# Substitutions in a minibinder against a YCII-related domain-containing protein

The target is a YCII-related domain-containing protein from Lactobacillales.

Target sequence: MFLINITIKDDLVPKEEAESRLAGHRAWFTKQFEKGSFLIVGPYKDKGMAGLIIAQADSRAAIESIITQDAYYPDYASYDISEFTANMVANNITAFKGK

Starting binder sequence: SKLSKKEKKEVYKSIGKIIKLLYEVMKLQRKGASDEEIDEIFAKVYGEVRKAANELKKKLPVTEDDVWDVVQDVLIKAFDKFEKEKNQ

Modelled complex:
């Protein structure tokens, strides 16, 4: 599985593009969530313009390909990818949607 | 996207409901609506993408990803152009 840490460089986004870029970014992670590639998506509460994605894919290259489709890619966000093993997953994880 | 110019035009003709939903997203973003409200609309967008792809594939080699690529193009590259053309 993969952890994607996203930091958005909001100050670099032209003002006339800001609304469209944000909408495109939301469209992107919603598509991947509905397809089952993204399992957890959410903004950090203690960092502005940053968020976490927990994803599943067959390879790092597949994750990198998905990242290129983001409306902030490549110039307006940074992406830090770490592969990990989900050794423990709580049965009640879905009870924390929105928490 | 591997769509020809002609194929992209056919996709543009079939995504009218999607464009309306995208306008609602833009309006809600301006109002500071919750992430949950906006994400629910994008779930509807995804559903409409699947419907449009199912209709288009009856006559064109068009996939869900192809339709979604056009939607992304509208959001990032061509939204104001597309709306000006529709409103003229």
């Amino acid at each position: 599985m993969f952890l994607i840490n996203i930091t958005i460089k909001d100050d670099l986004v032209p003002k006339e593009e800001a609304e469209s870029r944000l909408a495109g970014h939301r469209a992107w992670f919603t598509k991947q969530f509905e397809k089952g590639s993204f399992l957890i998506v959410g903004p950090y509460k203690d960092k502005g313009m940053a968020g976490l994605i927990i994803a599943q894919a067959d390879s790092r290259a597949a994750i990198e390909s998905i990242i290129t489709q983001d409306a902030y890619y490549p110039d307006y966000a940074s992406y830090d990818i770490s592969e990990f093993t989900a050794n423990m997953v709580a049965n009640n994880i879905t009870a924390f949607k929105g928490k | 996207s591997k769509l020809s110019k002609k194929e992209k035009k056919e996709v543009y003709k079939s995504i009218g409901k999607i464009i309306k939903l995208l306008y609602e997203v833009m309006k809600l973003q301006r109002k500071g609506a919750s992430d949950e409200e906006i994400d629910e609309i994008f779930a509807k967008v995804y559903g409409e993408v699947r419907k449009a792809a199912n209709e288009l594939k009856k006559k064109l080699p068009v996939t869900e990803d192809d339709v979604w690529d056009v939607v992304q193009d509208v959001l990032i590259k061509a939204f104001d152009k597309f709306e000006k053309e529709k409103n003229q």

All structures and binding effects described here are computed, and none has been tested experimentally.

1. Changing the binder from I to V at position 38, D to N at 39, A to L at 43 and L to A at 75 gives a poorer predicted binder. Originally, I38 in helix 2 rests against target R26, and L75 in helix 3 covers target A23 and G24, while D39 and A43 only graze the surface. Shortening I38 and L75 may weaken packing, but the design has no reliable pose and no substitution is isolated. The starting sequence remains the current lead.

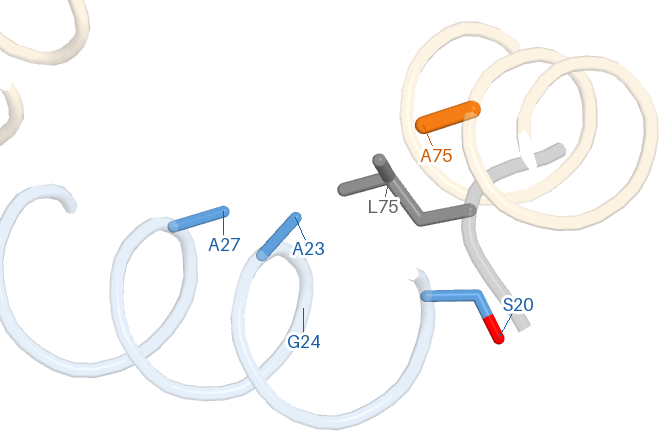
L to A at binder position 75, with the old side chain gray, the new one orange and target S20, A23, G24 and A27 blue. Dashes in these pictures mark polar contacts in a single prediction; the text counts only contacts that most of the models share.

2. M to Y at position 26, Q to Y at 29, F to Y at 42 and I to Q at 76 are together predicted to impair binding severely. In the current lead, M26 touches target E19, Q29 hydrogen-bonds to target E19, A23 and R26, F42 lies across target A23, R26, A27 and T30, and I76 meets target A71. The new residues may be too bulky or polar, but the model cannot place this binder with confidence.

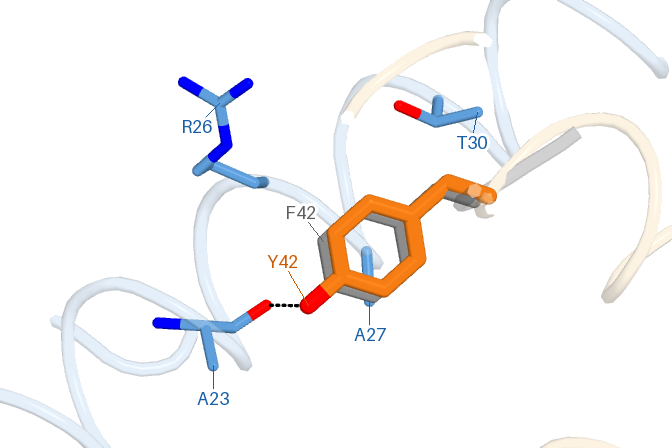
F to Y at position 42, with target A23, R26, A27 and T30.

3. A to S at position 43 leaves predicted binding essentially unchanged. Alanine brushes target T30 and E34, whereas the serine hydroxyl forms a hydrogen bond to E34. That bond may only repay the cost of displacing water. The current lead is kept.

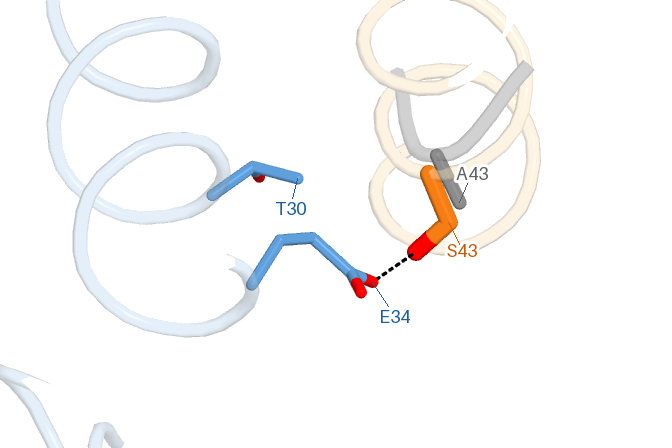
A to S at position 43, with target T30 and E34.

4. Combining M to S at position 26, R to K at 30, Y to W at 46 and L to Y at 75 yields a much poorer predicted binder. The substitutions affect the helix 1 contacts with target E19, including the R30 salt bridge, the packing of Y46 on target K31, E34 and K35, and the L75 site. No dependable pose emerges to show which matters most.

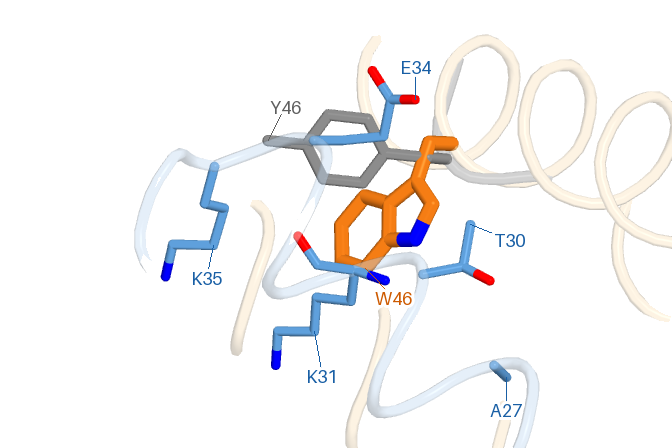
Y to W at position 46, with target T30, K31, E34 and K35.

5. L to F at position 75 is expected to hurt binding. Leucine sits against target A23 and G24, and its backbone hydrogen-bonds to target S20. A rigid ring may fit poorly so close to the target helix, although the variant's placement is uncertain.

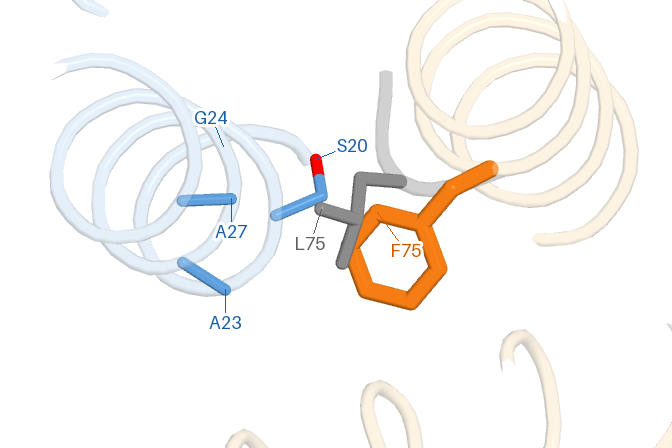
L to F at position 75, with target S20, A23, G24 and A27.

6. L to V at position 75 is predicted to impair binding. Valine is hydrophobic but shorter, and this design also lacks a trustworthy pose. With both a larger and a smaller residue disfavored, the patch at target A23 and G24 appears to select for shape as well as hydrophobicity.

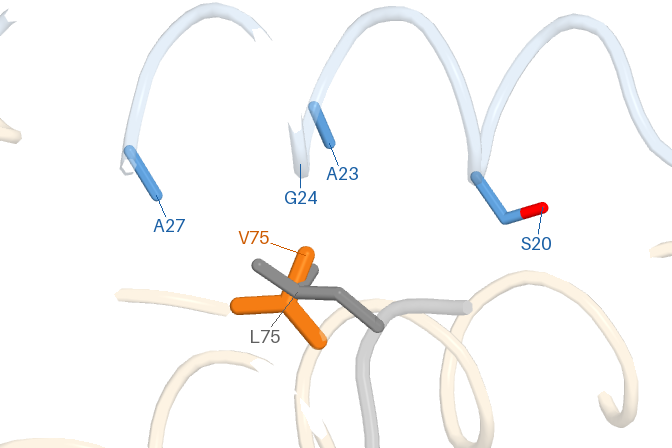
L to V at position 75, with target S20, A23, G24 and A27.

7. Q to V at position 29, E to D at 40, A to S at 43 and D to Y at 80 produce a better predicted binder. V29 gives up the glutamine's hydrogen bonds and only skims target E19. Positions 40 and 80 previously had no consistent contact, but D40 now pairs with target K97, and Y80 lies on target E16, E17 and S20. S43 again bonds to target E34.

The binder shifts, pairing D39 with target R26 and bringing Q72 and I76 onto target A27 and G24, while M26 and R30 leave target E19. Removing an acid near the target's glutamates plausibly helps, but the gain belongs to the set. All four substitutions enter the current lead.

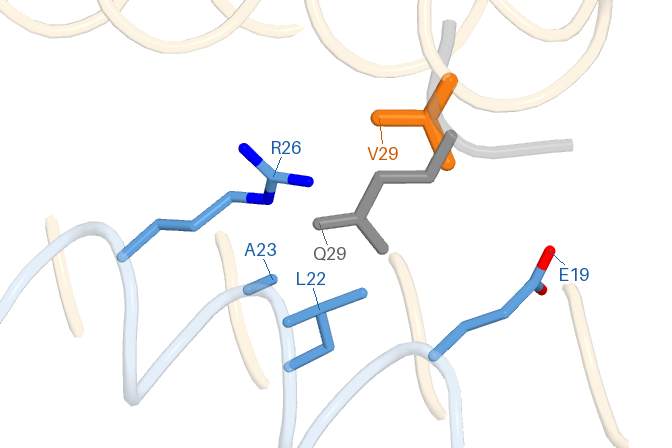
Q to V at position 29, with target E19, L22, A23 and R26.

8. F to L at position 42 is expected to hurt binding. Leucine reaches the same target residues, R26, A27 and T30, but the binder moves. It gains some packing, including W68 on target W28, and loses the salt bridge from D40 to target K97 and the contact of Q72 with target A27. The broader phenylalanine ring may hold the more favorable orientation.

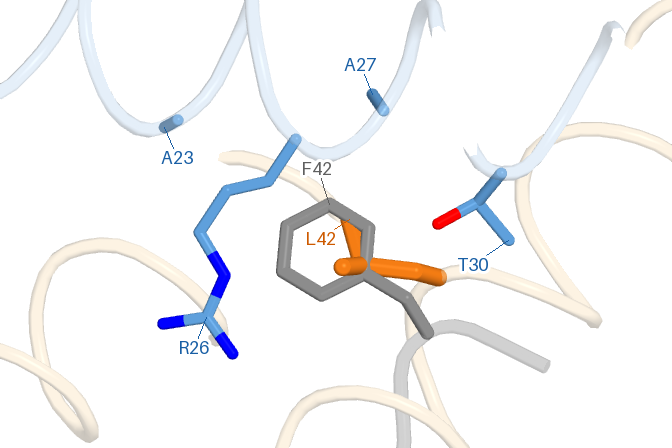
F to L at position 42, with target A23, R26, A27 and T30.

9. E to S at position 83 makes a poorer predicted binder. In helix 3, E83 extends along target E16 through E19 and hydrogen-bonds to the backbone of A18 and E19. Serine reaches only E16. The lost contacts apparently outweigh both relief from the nearby negative charge of target E19 and a new salt bridge between D65 and target K31.

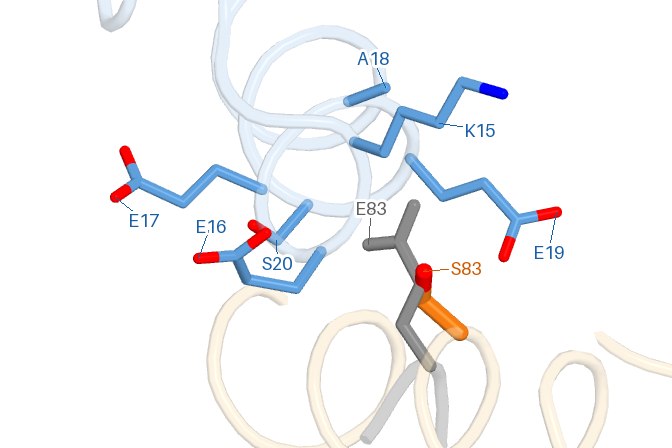
E to S at position 83, with target E16, E17, A18 and E19.

10. I to L at position 41 is predicted to improve binding. Neither residue makes sustained contact with the target, so the interface offers no direct explanation. Leucine generally favors helices more than isoleucine and may steady helix 2 next to F42. The substitution joins the current lead.

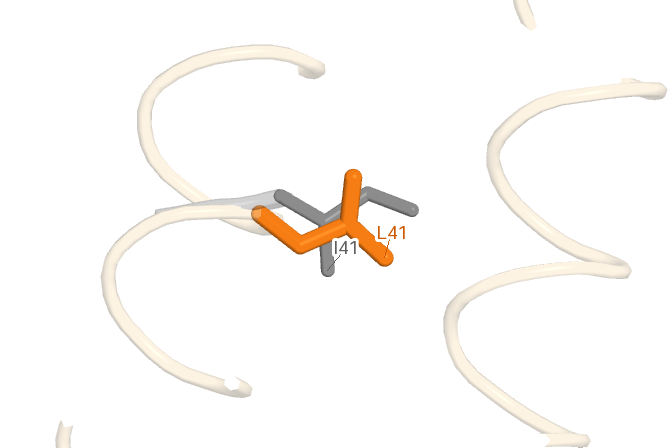
I to L at position 41, with no target residue close enough to be drawn.

11. R to S at position 50 is predicted to impair binding. The long arginine reaches from helix 2 to hydrogen-bond with the backbone of target E34, a link that the short serine does not replace. A salt bridge between binder K86 and target E19 also disappears, and either loss could contribute.

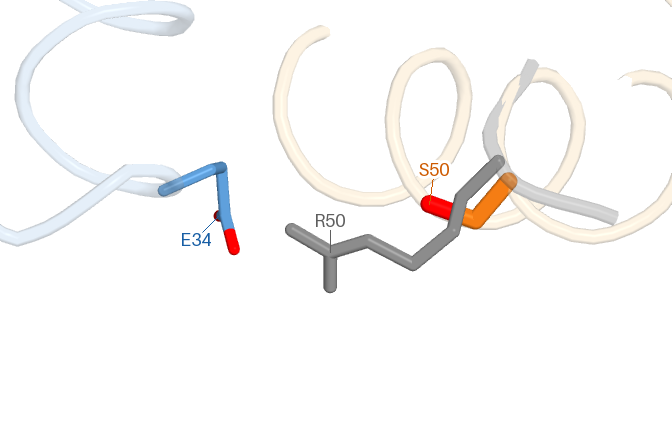
R to S at position 50, with target E34.

12. R to Q at position 30 has little effect on predicted binding. In the current lead, R30 no longer engages the target steadily, and glutamine does not either. The positive charge appears dispensable in this pose, and the substitution is not adopted.

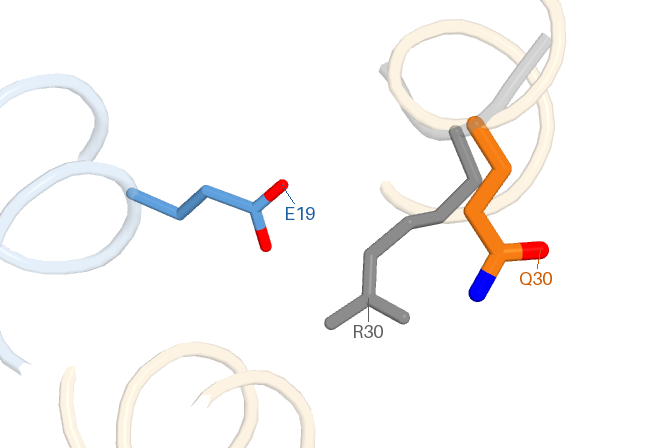
R to Q at position 30, with target E19.

13. R to Y at position 30 is expected to help binding. Tyrosine packs against target E19, a contact that neither arginine nor glutamine maintains in this pose. Binder E83 no longer holds its charge close to E19, although K86 loses its salt bridge there. Added packing and reduced repulsion may account for the gain, and this design becomes the current lead.

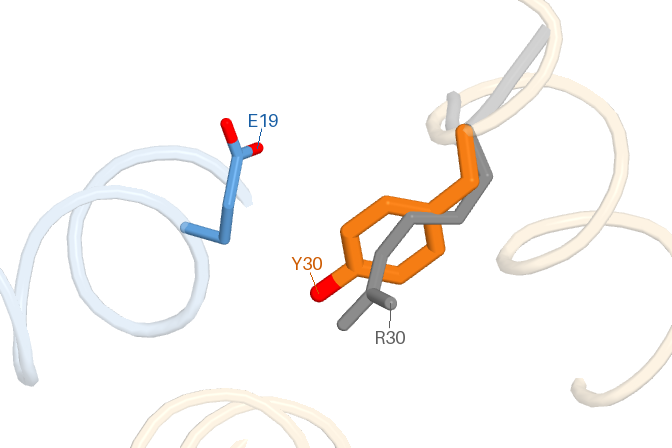
R to Y at position 30, with target E19.

14. I to K at position 38, S to V at 43, W to F at 68 and Y to G at 80 are predicted to impair binding greatly. K38 places a positive charge beside target R26, and V43 touches target E34 without the hydrogen bond. F68 keeps target A27 and K31 but loses the tryptophan's contact with T30 and its bond to the A27 backbone. G80 leaves target E16 and E17 uncovered. The salt bridges to target K97 also break, and new helix 1 contacts with target E19 evidently do not compensate. The individual effects cannot be separated.

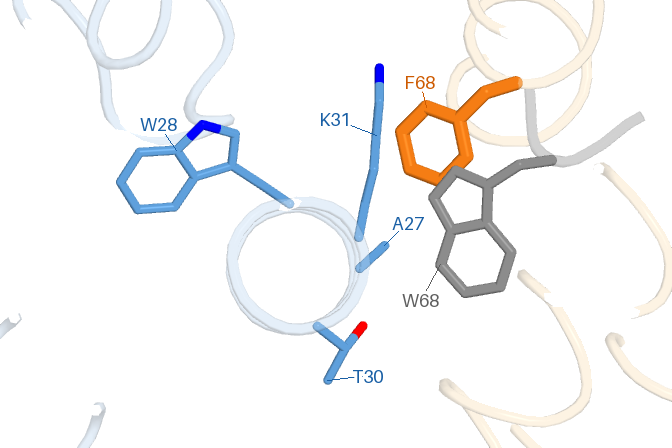
W to F at position 68, with target A27, W28, T30 and K31.

15. I to V at position 15 gives a far poorer predicted binder. Neither side chain at this helix 1 position has a stable target contact. Even so, W68 loses its hydrogen bond to target A27 and its packing on T30, and E36 separates from target K97. The smaller residue may loosen the binder's own packing and disturb the interface indirectly.

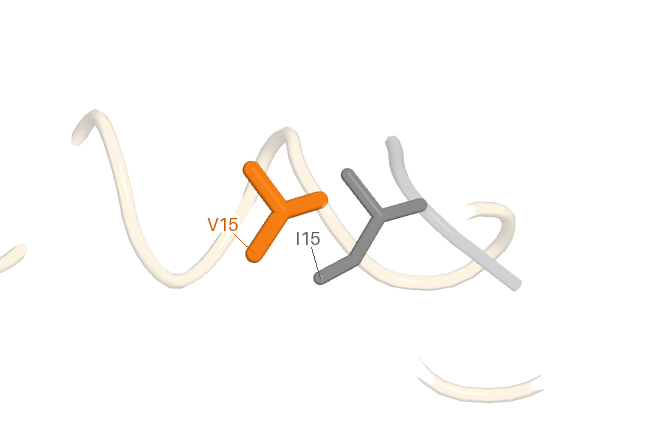
I to V at position 15, with no target residue close enough to be drawn.

16. F to Q at position 42, R to V at 50, D to E at 65 and F to S at 79 are expected to hurt binding substantially. The set removes aromatic rings from target R26, A27 and T30 (F42) and target E19, S20 and A23 (F79). It also removes the arginine that bonds to target E34 and lengthens the acid paired with target K35. Lost hydrophobic packing is a plausible cause, but no reliable pose is available to confirm it.

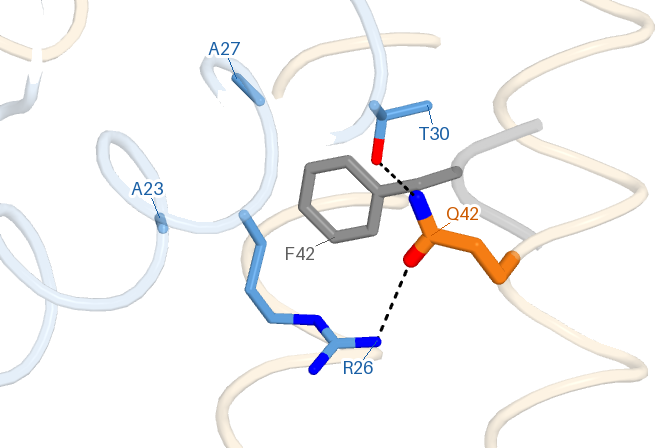
F to Q at position 42, with target A23, R26, A27 and T30.

17. L to Y at position 75 results in a markedly poorer predicted binder. Tyrosine still touches target A23, but W68 loses its bond to target A27 and its contact with T30, and Y80 trades target E16 for S20. The ring may unseat helix 3, consistent with the preference for leucine over phenylalanine and valine.

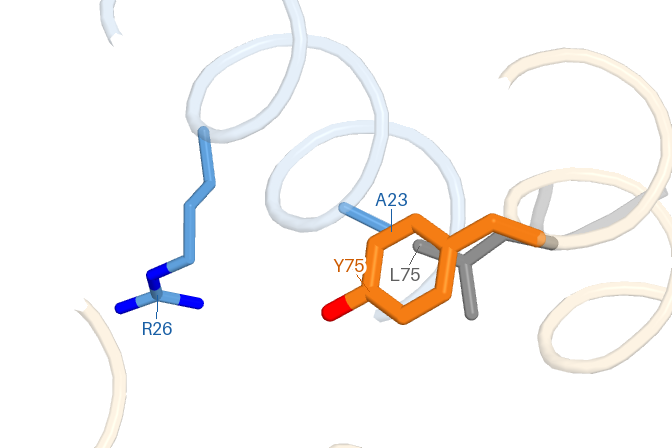
L to Y at position 75, with target A23 and R26.

Design 13 is the best overall, a far better predicted binder than the starting sequence, with a confidently modeled interface. It carries V29, Y30, D40, L41, S43 and Y80.

Final binder sequence: SKLSKKEKKEVYKSIGKIIKLLYEVMKLVYKGASDEEIDDLFSKVYGEVRKAANELKKKLPVTEDDVWDVVQDVLIKAFYKFEKEKNQ

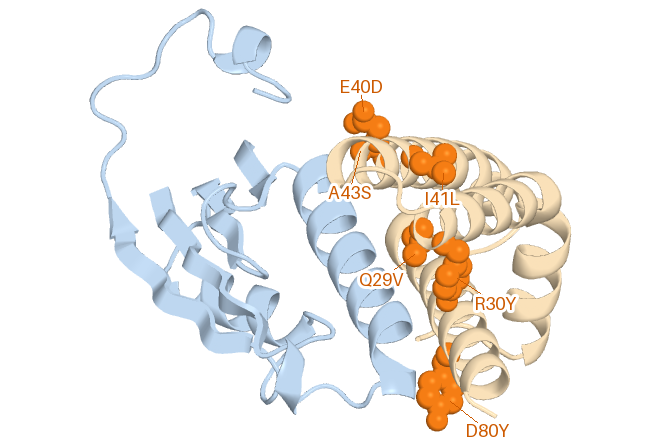
The final complex, with the target pale blue, the binder pale orange and side chains that differ from the start as orange spheres.

The predictions favor a binder whose helices 2 and 3 cover the target helix around A23, A27 and T30 with well-fitted hydrophobic side chains. Single substitutions support phenylalanine at 42 and leucine at 75. I38, Y46, W68, F79 and Y80 extend this surface in the model, although they were tested only in combinations. Tyrosine is preferred at 30, against target E19.

Around this center, the modeled interface pairs acids with the target's basic residues: D35 and D39 with R26, E36 and D40 with K97, and D65 with K35. S43 bonds to target E34, and the long polar R50 and E83 are favored over serine. Away from the interface, isoleucine is preferred at 15 and leucine at 41. The predictions argue against rings or valine at 75, smaller residues at 15, 42, 50 or 83 and, more tentatively, a positive charge beside target R26.